# A helical minibinder against a STAS/SEC14 domain protein

The target is a STAS/SEC14 domain-containing protein from Pseudomonadota, and the sequence used here may be just one domain of it. The site combines a helical stretch near the C-terminus with a short, largely acidic segment near the N-terminus. The binder is a 77-residue miniprotein that presents two helices to this surface. Every structure and binding effect described here comes from computation, and none has been measured.

Target sequence: MSATFSIDTEPELDLVRITMAGLFTSEDIKAFYEARDAAHARLTCRRNWHLTINDLRGMKIQPQESVVRFQQMLGAPEYRSRRLAFVIGRTLARSQLQRALSERGPDTRCFDSVAEAEAWLFQGAIMGSLRAAG

Starting binder sequence: SLEERKKELEQKVALAAKGMIKAFDFYLKMLAEAKKSGGKNEELVRIAFQFFKYQARRFRRYVKQLKEVKEEMKKAQ

In silico complex, binder last:
Amino acid sequence: MSATFSIDTEPELDLVRITMAGLFTSEDIKAFYEARDAAHARLTCRRNWHLTINDLRGMKIQPQESVVRFQQMLGAPEYRSRRLAFVIGRTLARSQLQRALSERGPDTRCFDSVAEAEAWLFQGAIMGSLRAAG
Amino acid sequence: SLEERKKELEQKVALAAKGMIKAFDFYLKMLAEAKKSGGKNEELVRIAFQFFKYQARRFRRYVKQLKEVKEEMKKAQ
């Protein structure tokens, strides 16, 4: 019913972890923007090298106005992650999200579970970390 | 000496990288087994991922310490 979200930063892993649930009003989306800015300020990697996991399994179908605002947020180049994983169950919302993501490149994927998303996210991060250490 | 500390940290970084890779490979194995069983071993998958994260954080700490020693060596020249 009401919107809830959390945004956590794990800077030693270059990771932003987002969970979103419920139905977002304009005020909720504004609060989410501000929380995203704060979470990104805690990252220590260079711009766009972070990984993002966004758990949407609790999200309800959003009104079109809110979808447009979320799409604009995803399109902001200063927040683009090296890989973006959405966790979203087998619901009508997943089909809506996948269509909205059809124009994004291979750096964005949807998964059924947090574990599958994390496996994909860190596979690339391990290779990058090894190169940086060597 | 700083040179001895640098060499020690380089070895620790290399070993930590190997440990991180092994931990991630184990996590992927457990995830694949859980998928085959319809999620039967989900707790083990979570534990394996926590261990991978621990190894990744340990690796990153040694990398940071190595950078600090290298900076300190430049100041001592």

In the starting model, the binder's first helix lies along the target's Ala115, Glu116, Ala119, Phe122, Gln123, Ile126 and Leu130. The second helix shares Phe122 and Ile126, extends to Ser129 and Ala133, and brings basic side chains up to the target's Glu10, Glu12, Leu13 and Asp14. Each variant carries one mutation in the binder and is compared with the incumbent, the best design up to that point.

## Along the second helix

The sequence containing Phe59 to Tyr is predicted to bind the target about as tightly as the starting design. Phe59 rests on the target's Ser129 and Ala133, whereas the tyrosine only grazes Leu130. Giving up that packing has no evident cost, which suggests that it contributes little, and the added hydroxyl finds no partner. Phe59 stays.

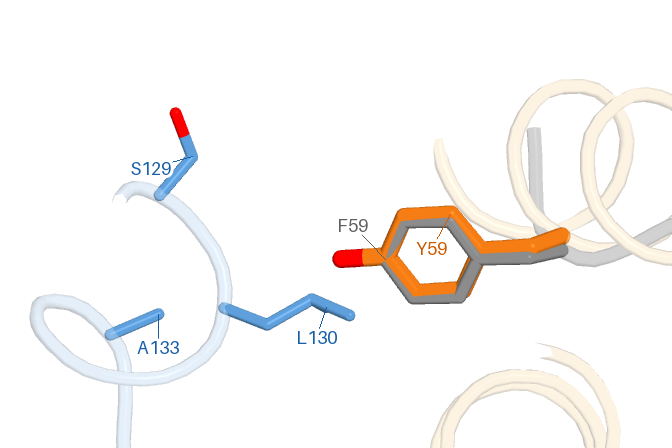
Phe59 to Tyr beside target Ser129, Leu130 and Ala133, with the old side chain in gray, the new one in orange and the target's residues in blue. Dashes in these pictures mark polar contacts in a single prediction; some don't hold up in repeat predictions, and the text doesn't count them.

With Ala56 to Tyr, the modelled affinity for the target increases greatly. The alanine hardly reaches the target's Leu13. The tyrosine packs against both Leu13 and Phe122 and forms a hydrogen bond with Ser129. The likely explanation is that the ring fills a hydrophobic space between the two parts of the site, while the hydroxyl meets a polar partner at its edge.

Other contacts shift too: the binder's Met20 takes over from Ile21 against target Leu130, and its Arg61 gains a salt bridge to Glu12. This variant becomes the incumbent, and Tyr56 is carried forward.

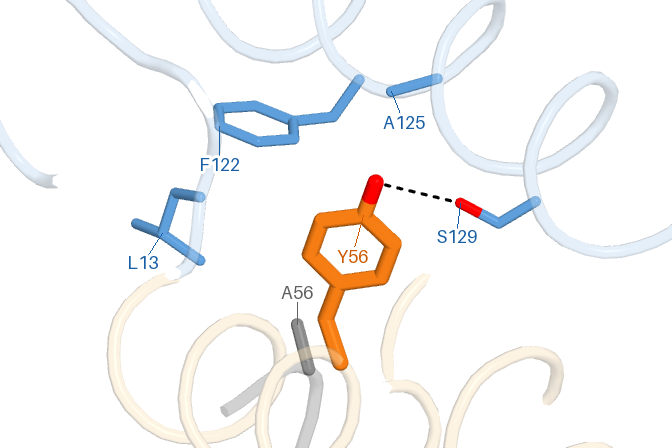
Ala56 to Tyr, shown with target Leu13, Phe122, Ala125 and Ser129.

After Gln50 to Ser, predicted affinity is essentially unchanged. Neither side chain makes a lasting contact with the target, so exchanging one polar residue for a smaller one at this point on the second helix leaves the interface as it was. The incumbent keeps Gln50.

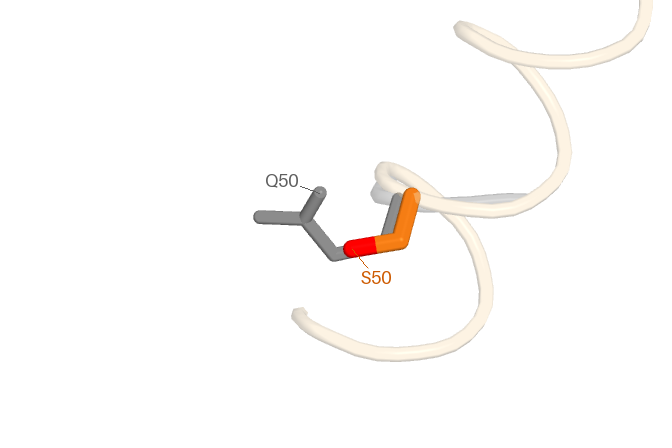
Gln50 to Ser, with no target residue near enough to be drawn.

## The Ala115 end and the Phe122 patch

The Leu31 to Ile variant's computed grip on the target is no tighter or looser than before. Leu31, on the first helix, touches the target's Ala115 and Glu116, and isoleucine keeps only Ala115. The binder's Tyr27 picks up packing on Ala115, while its Lys35 stops packing on Glu116. This end of the interface seems able to absorb a small rearrangement between branched side chains of equal size. Leu31 is retained.

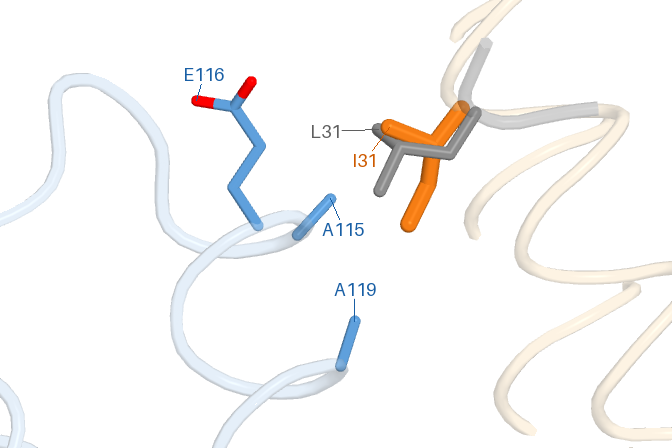
Leu31 to Ile, shown with target Ala115, Glu116 and Ala119.

Phe52 to Met appears, in the prediction, to impair binding. From the second helix, Phe52 spans the target's Phe122 and Ile126, but methionine reaches only Phe122. The binder's Tyr56 gains contacts with Ala125 and Ile126, and Ile21 returns to Leu130, while the Lys35 packing on Glu116 and the Arg61 salt bridge to Glu12 are lost. A flexible chain is probably a poor substitute for a flat, rigid ring across this hydrophobic patch. The mutation is dropped.

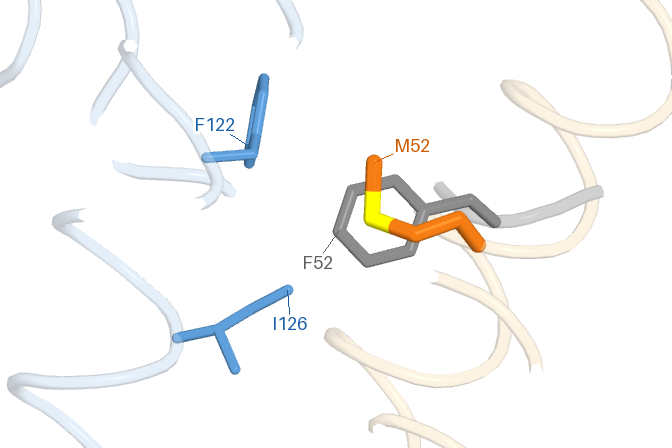
Phe52 to Met, shown with target Phe122 and Ile126.

The Leu31 to Met variant's predicted affinity probably sinks below the incumbent's. Methionine keeps leucine's contacts with the target's Ala115 and Glu116 and adds Ala119. The binder's Lys35 loses its packing on Glu116, but that also happens with isoleucine, at no cost. The contacts therefore do not explain the decline, though ordering a longer, more flexible side chain may carry a penalty. Leucine stays.

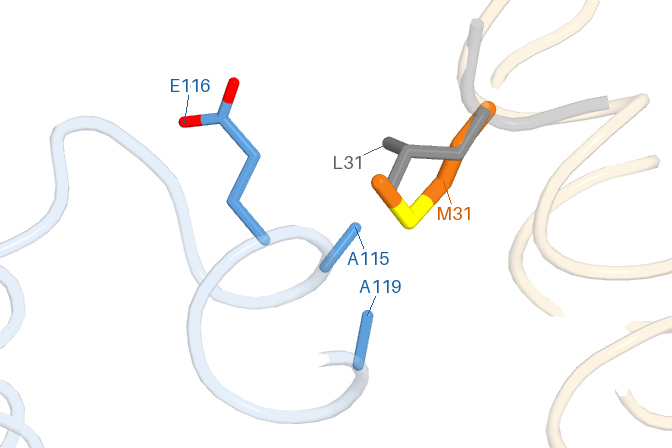
Leu31 to Met, shown with target Ala115, Glu116 and Ala119.

The sequence containing Leu28 to Tyr is expected to bind more loosely. In the incumbent, Leu28 on the first helix only brushes the target's Ala119, and tyrosine packs against it properly. No contact is lost, so the cause is unclear. Perhaps a small alanine offers too little surface to repay accommodating a bulky ring with a polar tip. Leu28 is kept.

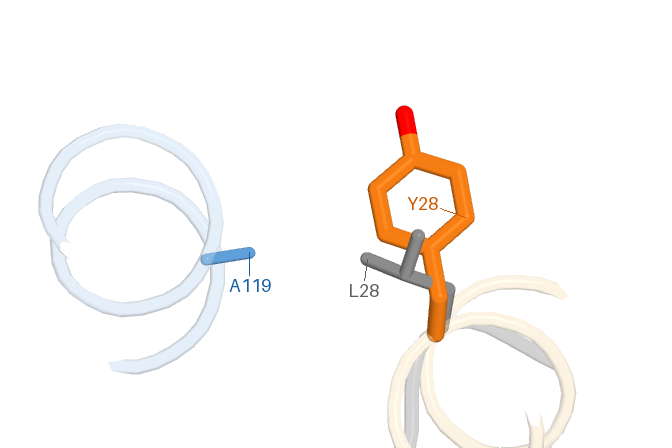
Leu28 to Tyr, shown with target Ala119.

With Phe24 to Asn, computed affinity decreases sharply. Phe24 sits at the heart of the first helix's binding face, against the target's Ala119, Phe122, Gln123 and Ile126. Asparagine holds on to Ile126 alone, and a contact gained between the binder's Phe59 and Ala133 does not make up the difference. A short, polar amide presumably leaves this mostly nonpolar surface poorly covered. Phe24 remains.

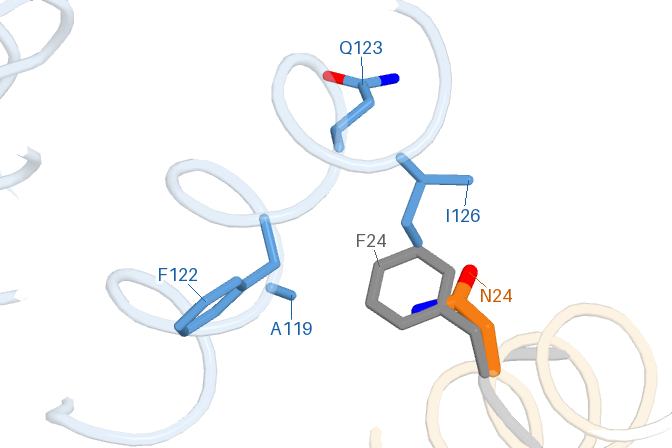
Phe24 to Asn, shown with target Ala119, Phe122, Gln123 and Ile126.

After Phe52 to Trp, predicted affinity is greatly reduced. Tryptophan keeps phenylalanine's contacts with the target's Phe122 and Ile126 and also reaches Leu13, but the binder's Tyr56 loses its packing on Phe122. Further off, Lys35 stops packing on Glu116, Ile21 touches Leu130, and Lys53 moves away from the like-charged Arg17 of the target.

My reading is that the larger ring crowds the space Tyr56 uses. Taken with the methionine result, this suggests that position 52 depends on shape as well as hydrophobicity. The incumbent stands.

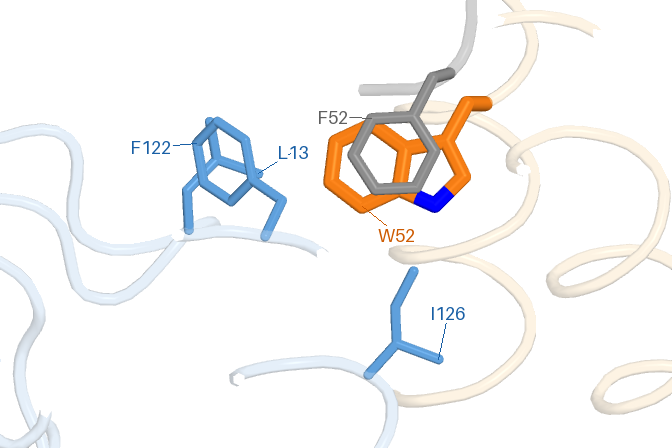
Phe52 to Trp, shown with target Leu13, Phe122 and Ile126.

## Around Leu13 and the acidic segment

The Tyr56 to Gln variant's modelled grip is far looser than before. Tyrosine packs on the target's Leu13 and Phe122 and bonds to Ser129. With glutamine, the binder cannot be placed reliably on the target at all, so there are no new contacts to interpret. Glutamine can form hydrogen bonds but lacks a broad nonpolar face. Since alanine is also much poorer here, the ring probably supplies much of the benefit, although its share cannot be separated from the hydroxyl's. Tyr56 is kept.

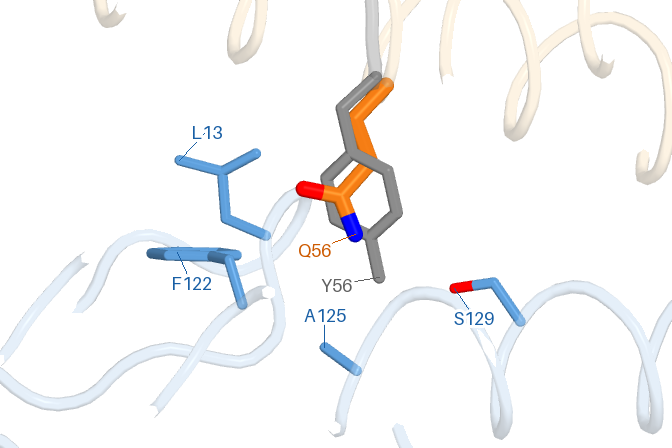
Tyr56 to Gln, shown with target Leu13, Phe122, Ala125 and Ser129.

Arg57 to Tyr appears to weaken predicted binding. In the incumbent, Arg57 lies against the target's Glu12 and Leu13 and forms a salt bridge with Glu12. Tyrosine keeps only the packing on Glu12, and the salt bridge from the binder's Arg61 to that glutamate disappears as well. This acidic edge seems better served by a long, positively charged side chain than by a neutral ring, and Arg57 stays.

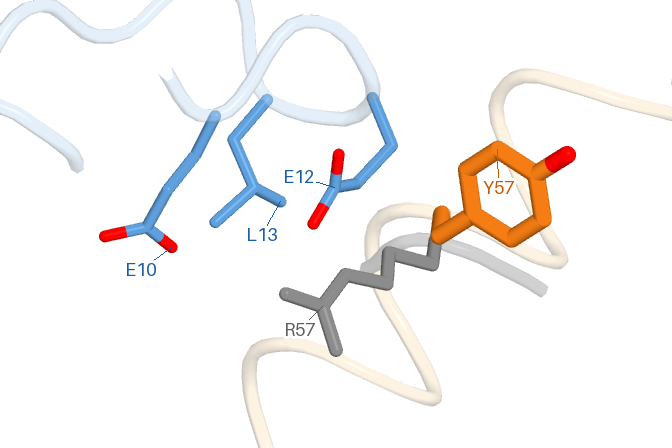
Arg57 to Tyr, shown with target Glu10, Glu12 and Leu13.

## The flanks of the interface

The Tyr27 to Leu variant's computed affinity probably stays level with the incumbent's. Tyr27, on the first helix, donates a hydrogen bond to the backbone of target Ala115 and packs on Ala119, whereas leucine makes no persistent contact. The binder's Phe49 shifts from Phe122 onto Ala115 and Ala119, and Lys53 gains a salt bridge to Glu118. The Lys35 packing on Glu116 and the Arg61 bridge to Glu12 are lost.

These changes may roughly cancel, and the tyrosine's hydrogen bond looks dispensable. With no gain, leucine is not adopted.

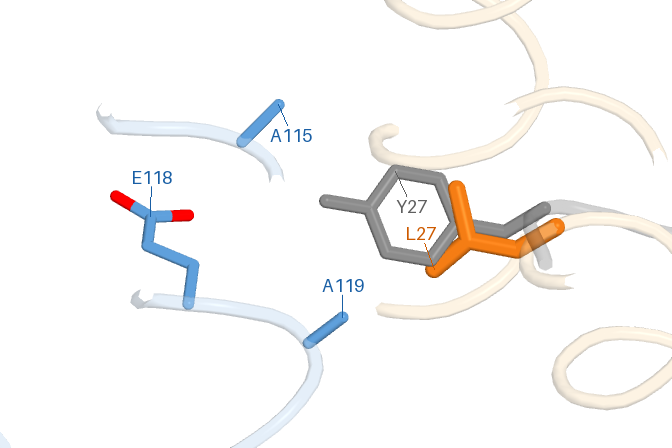
Tyr27 to Leu, shown with target Ala115, Glu118 and Ala119.

The sequence containing Arg60 to Ala is predicted to bind more loosely. Arg60 reaches from the second helix to form a hydrogen bond with the backbone of target Glu12 and a salt bridge with Asp14. Alanine can do neither and scarcely meets Glu12. The binder's Tyr56 also trades its packing on Phe122 for Ile126. The arginine probably fastens the helix to the acidic segment and may help keep Tyr56 seated, so it stays.

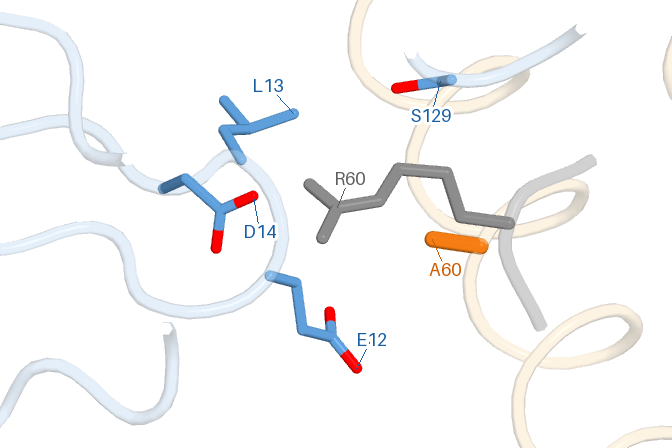
Arg60 to Ala, shown with target Glu12, Leu13, Asp14 and Ser129.

With Tyr27 to Phe, modelled affinity increases. Removing the hydroxyl gives up the hydrogen bond to the backbone of target Ala115, but the ring now packs on Ala115 as well as Ala119. A plausible reason is that these alanines suit a wholly nonpolar ring, and the hydrogen bond did not repay the cost of taking the hydroxyl out of water. Leucine, which is nonpolar but fails to engage them, brings no such gain. This variant becomes the incumbent, carrying both Phe27 and Tyr56.

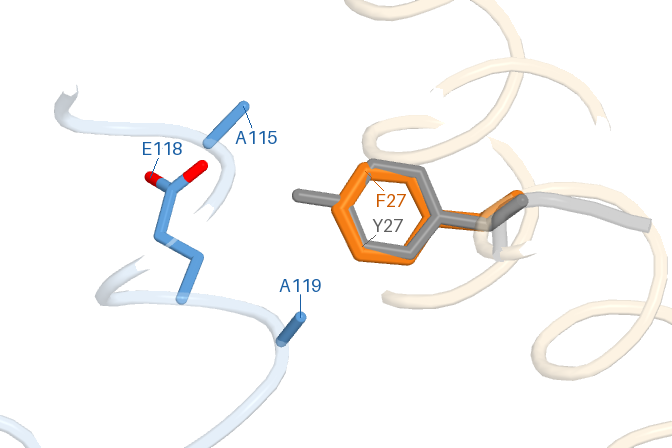
Tyr27 to Phe, shown with target Ala115, Glu118 and Ala119.

## The binder's outer surface and the Ile126 contact

After Gln55 to Glu, expected affinity is about the same. Although position 55 is next to Tyr56 in sequence, neither glutamine nor glutamate has a stable contact with the target. The new negative charge is presumably too far from the target's acidic residues to matter. Gln55 is retained.

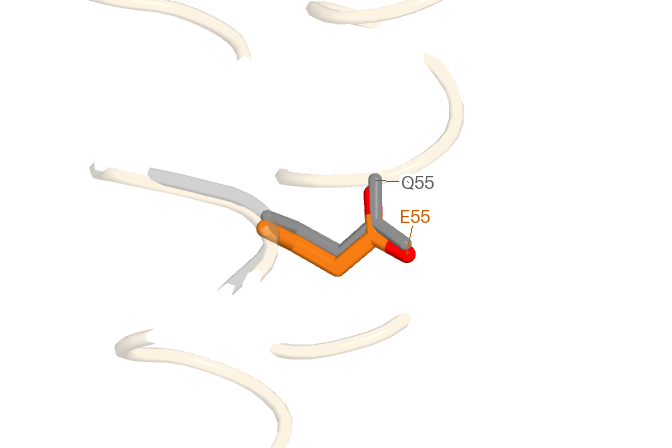
Gln55 to Glu, with no target residue within drawing range.

The Phe52 to Ala variant's predicted grip is much looser than before. Where phenylalanine covers the target's Phe122 and Ile126, alanine makes no sustained contact. The binder's Tyr56 picks up Ala125 and Ile126, as it does with methionine, but this apparently cannot replace the missing ring. Smaller, more flexible and larger side chains all fare worse at position 52, pointing to a close fit for phenylalanine, which stays.

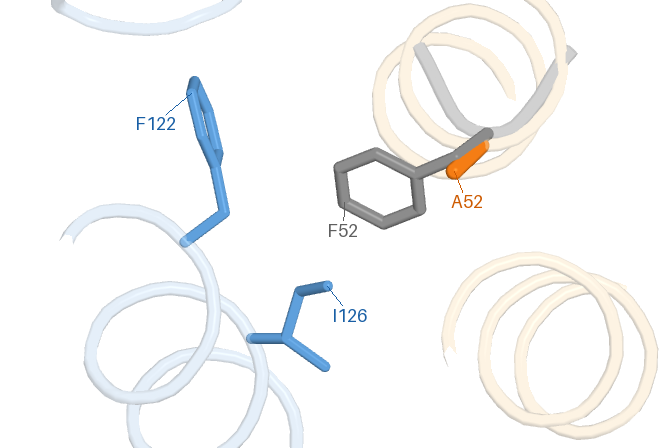
Phe52 to Ala, shown with target Phe122 and Ile126.

Gly19 to Lys appears to have no real effect on computed binding. Neither residue engages the target steadily from this spot on the first helix. Lysine generally suits a helix better than glycine does, but any such advantage does not show up here, and the incumbent is unchanged.

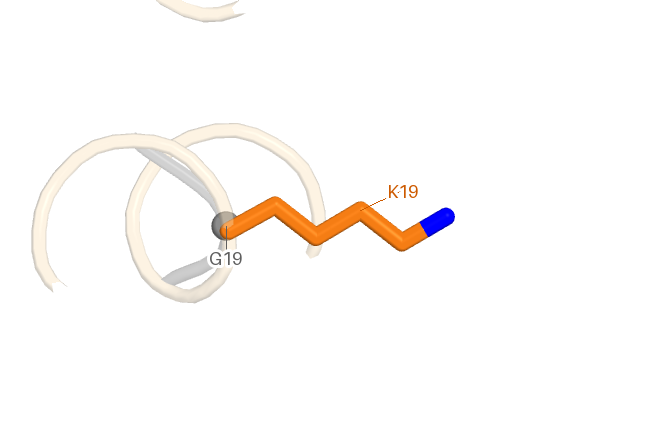
Gly19 to Lys, with no target residue close enough to show.

## The resulting complex

The best design overall is the starting binder with Ala56 to Tyr and Tyr27 to Phe. It is predicted to bind far better than the start, with the larger step coming from Tyr56, and its interface is modelled with confidence.

Final binder sequence: SLEERKKELEQKVALAAKGMIKAFDFFLKMLAEAKKSGGKNEELVRIAFQFFKYQYRRFRRYVKQLKEVKEEMKKAQ

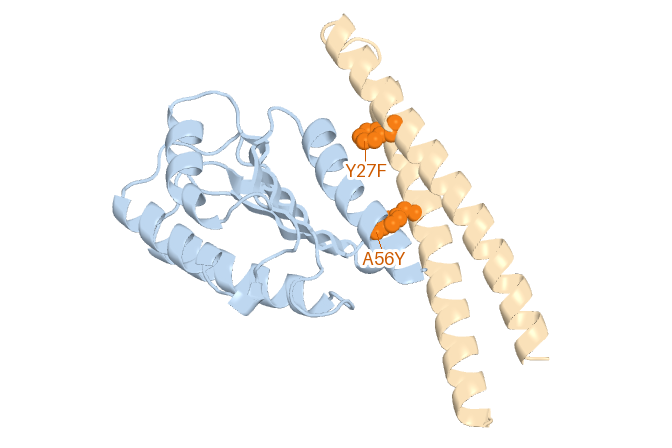
The whole final complex, with the target in pale blue, the binder in pale orange and the side chains that differ from the start as orange spheres.

## What this target wants from a binder

The predictions favor a closely fitted aromatic cluster around the target's Phe122. Binder positions 24 and 52 do best, among the residues tried, with phenylalanine against Phe122 and Ile126. Position 56 wants a tyrosine that links Leu13 to Phe122 and bonds to Ser129. Toward the end of the site, phenylalanine at 27 suits the target's Ala115 and Ala119, with leucine at 28 and a branched aliphatic residue at 31. Along the acidic segment, the models favor arginines at 57 and 60, paired with Glu12 and Asp14. The substitutions tried at 19, 50, 55 and 59 make little difference.

The predictions argue against small or polar replacements for the central rings, methionine or tryptophan at 52, and removing either of those arginines. They also discourage adding bulk or reach merely to touch more of the target: Tyr28, Met31 and Trp52 each extend their own contacts, yet each is predicted to weaken binding.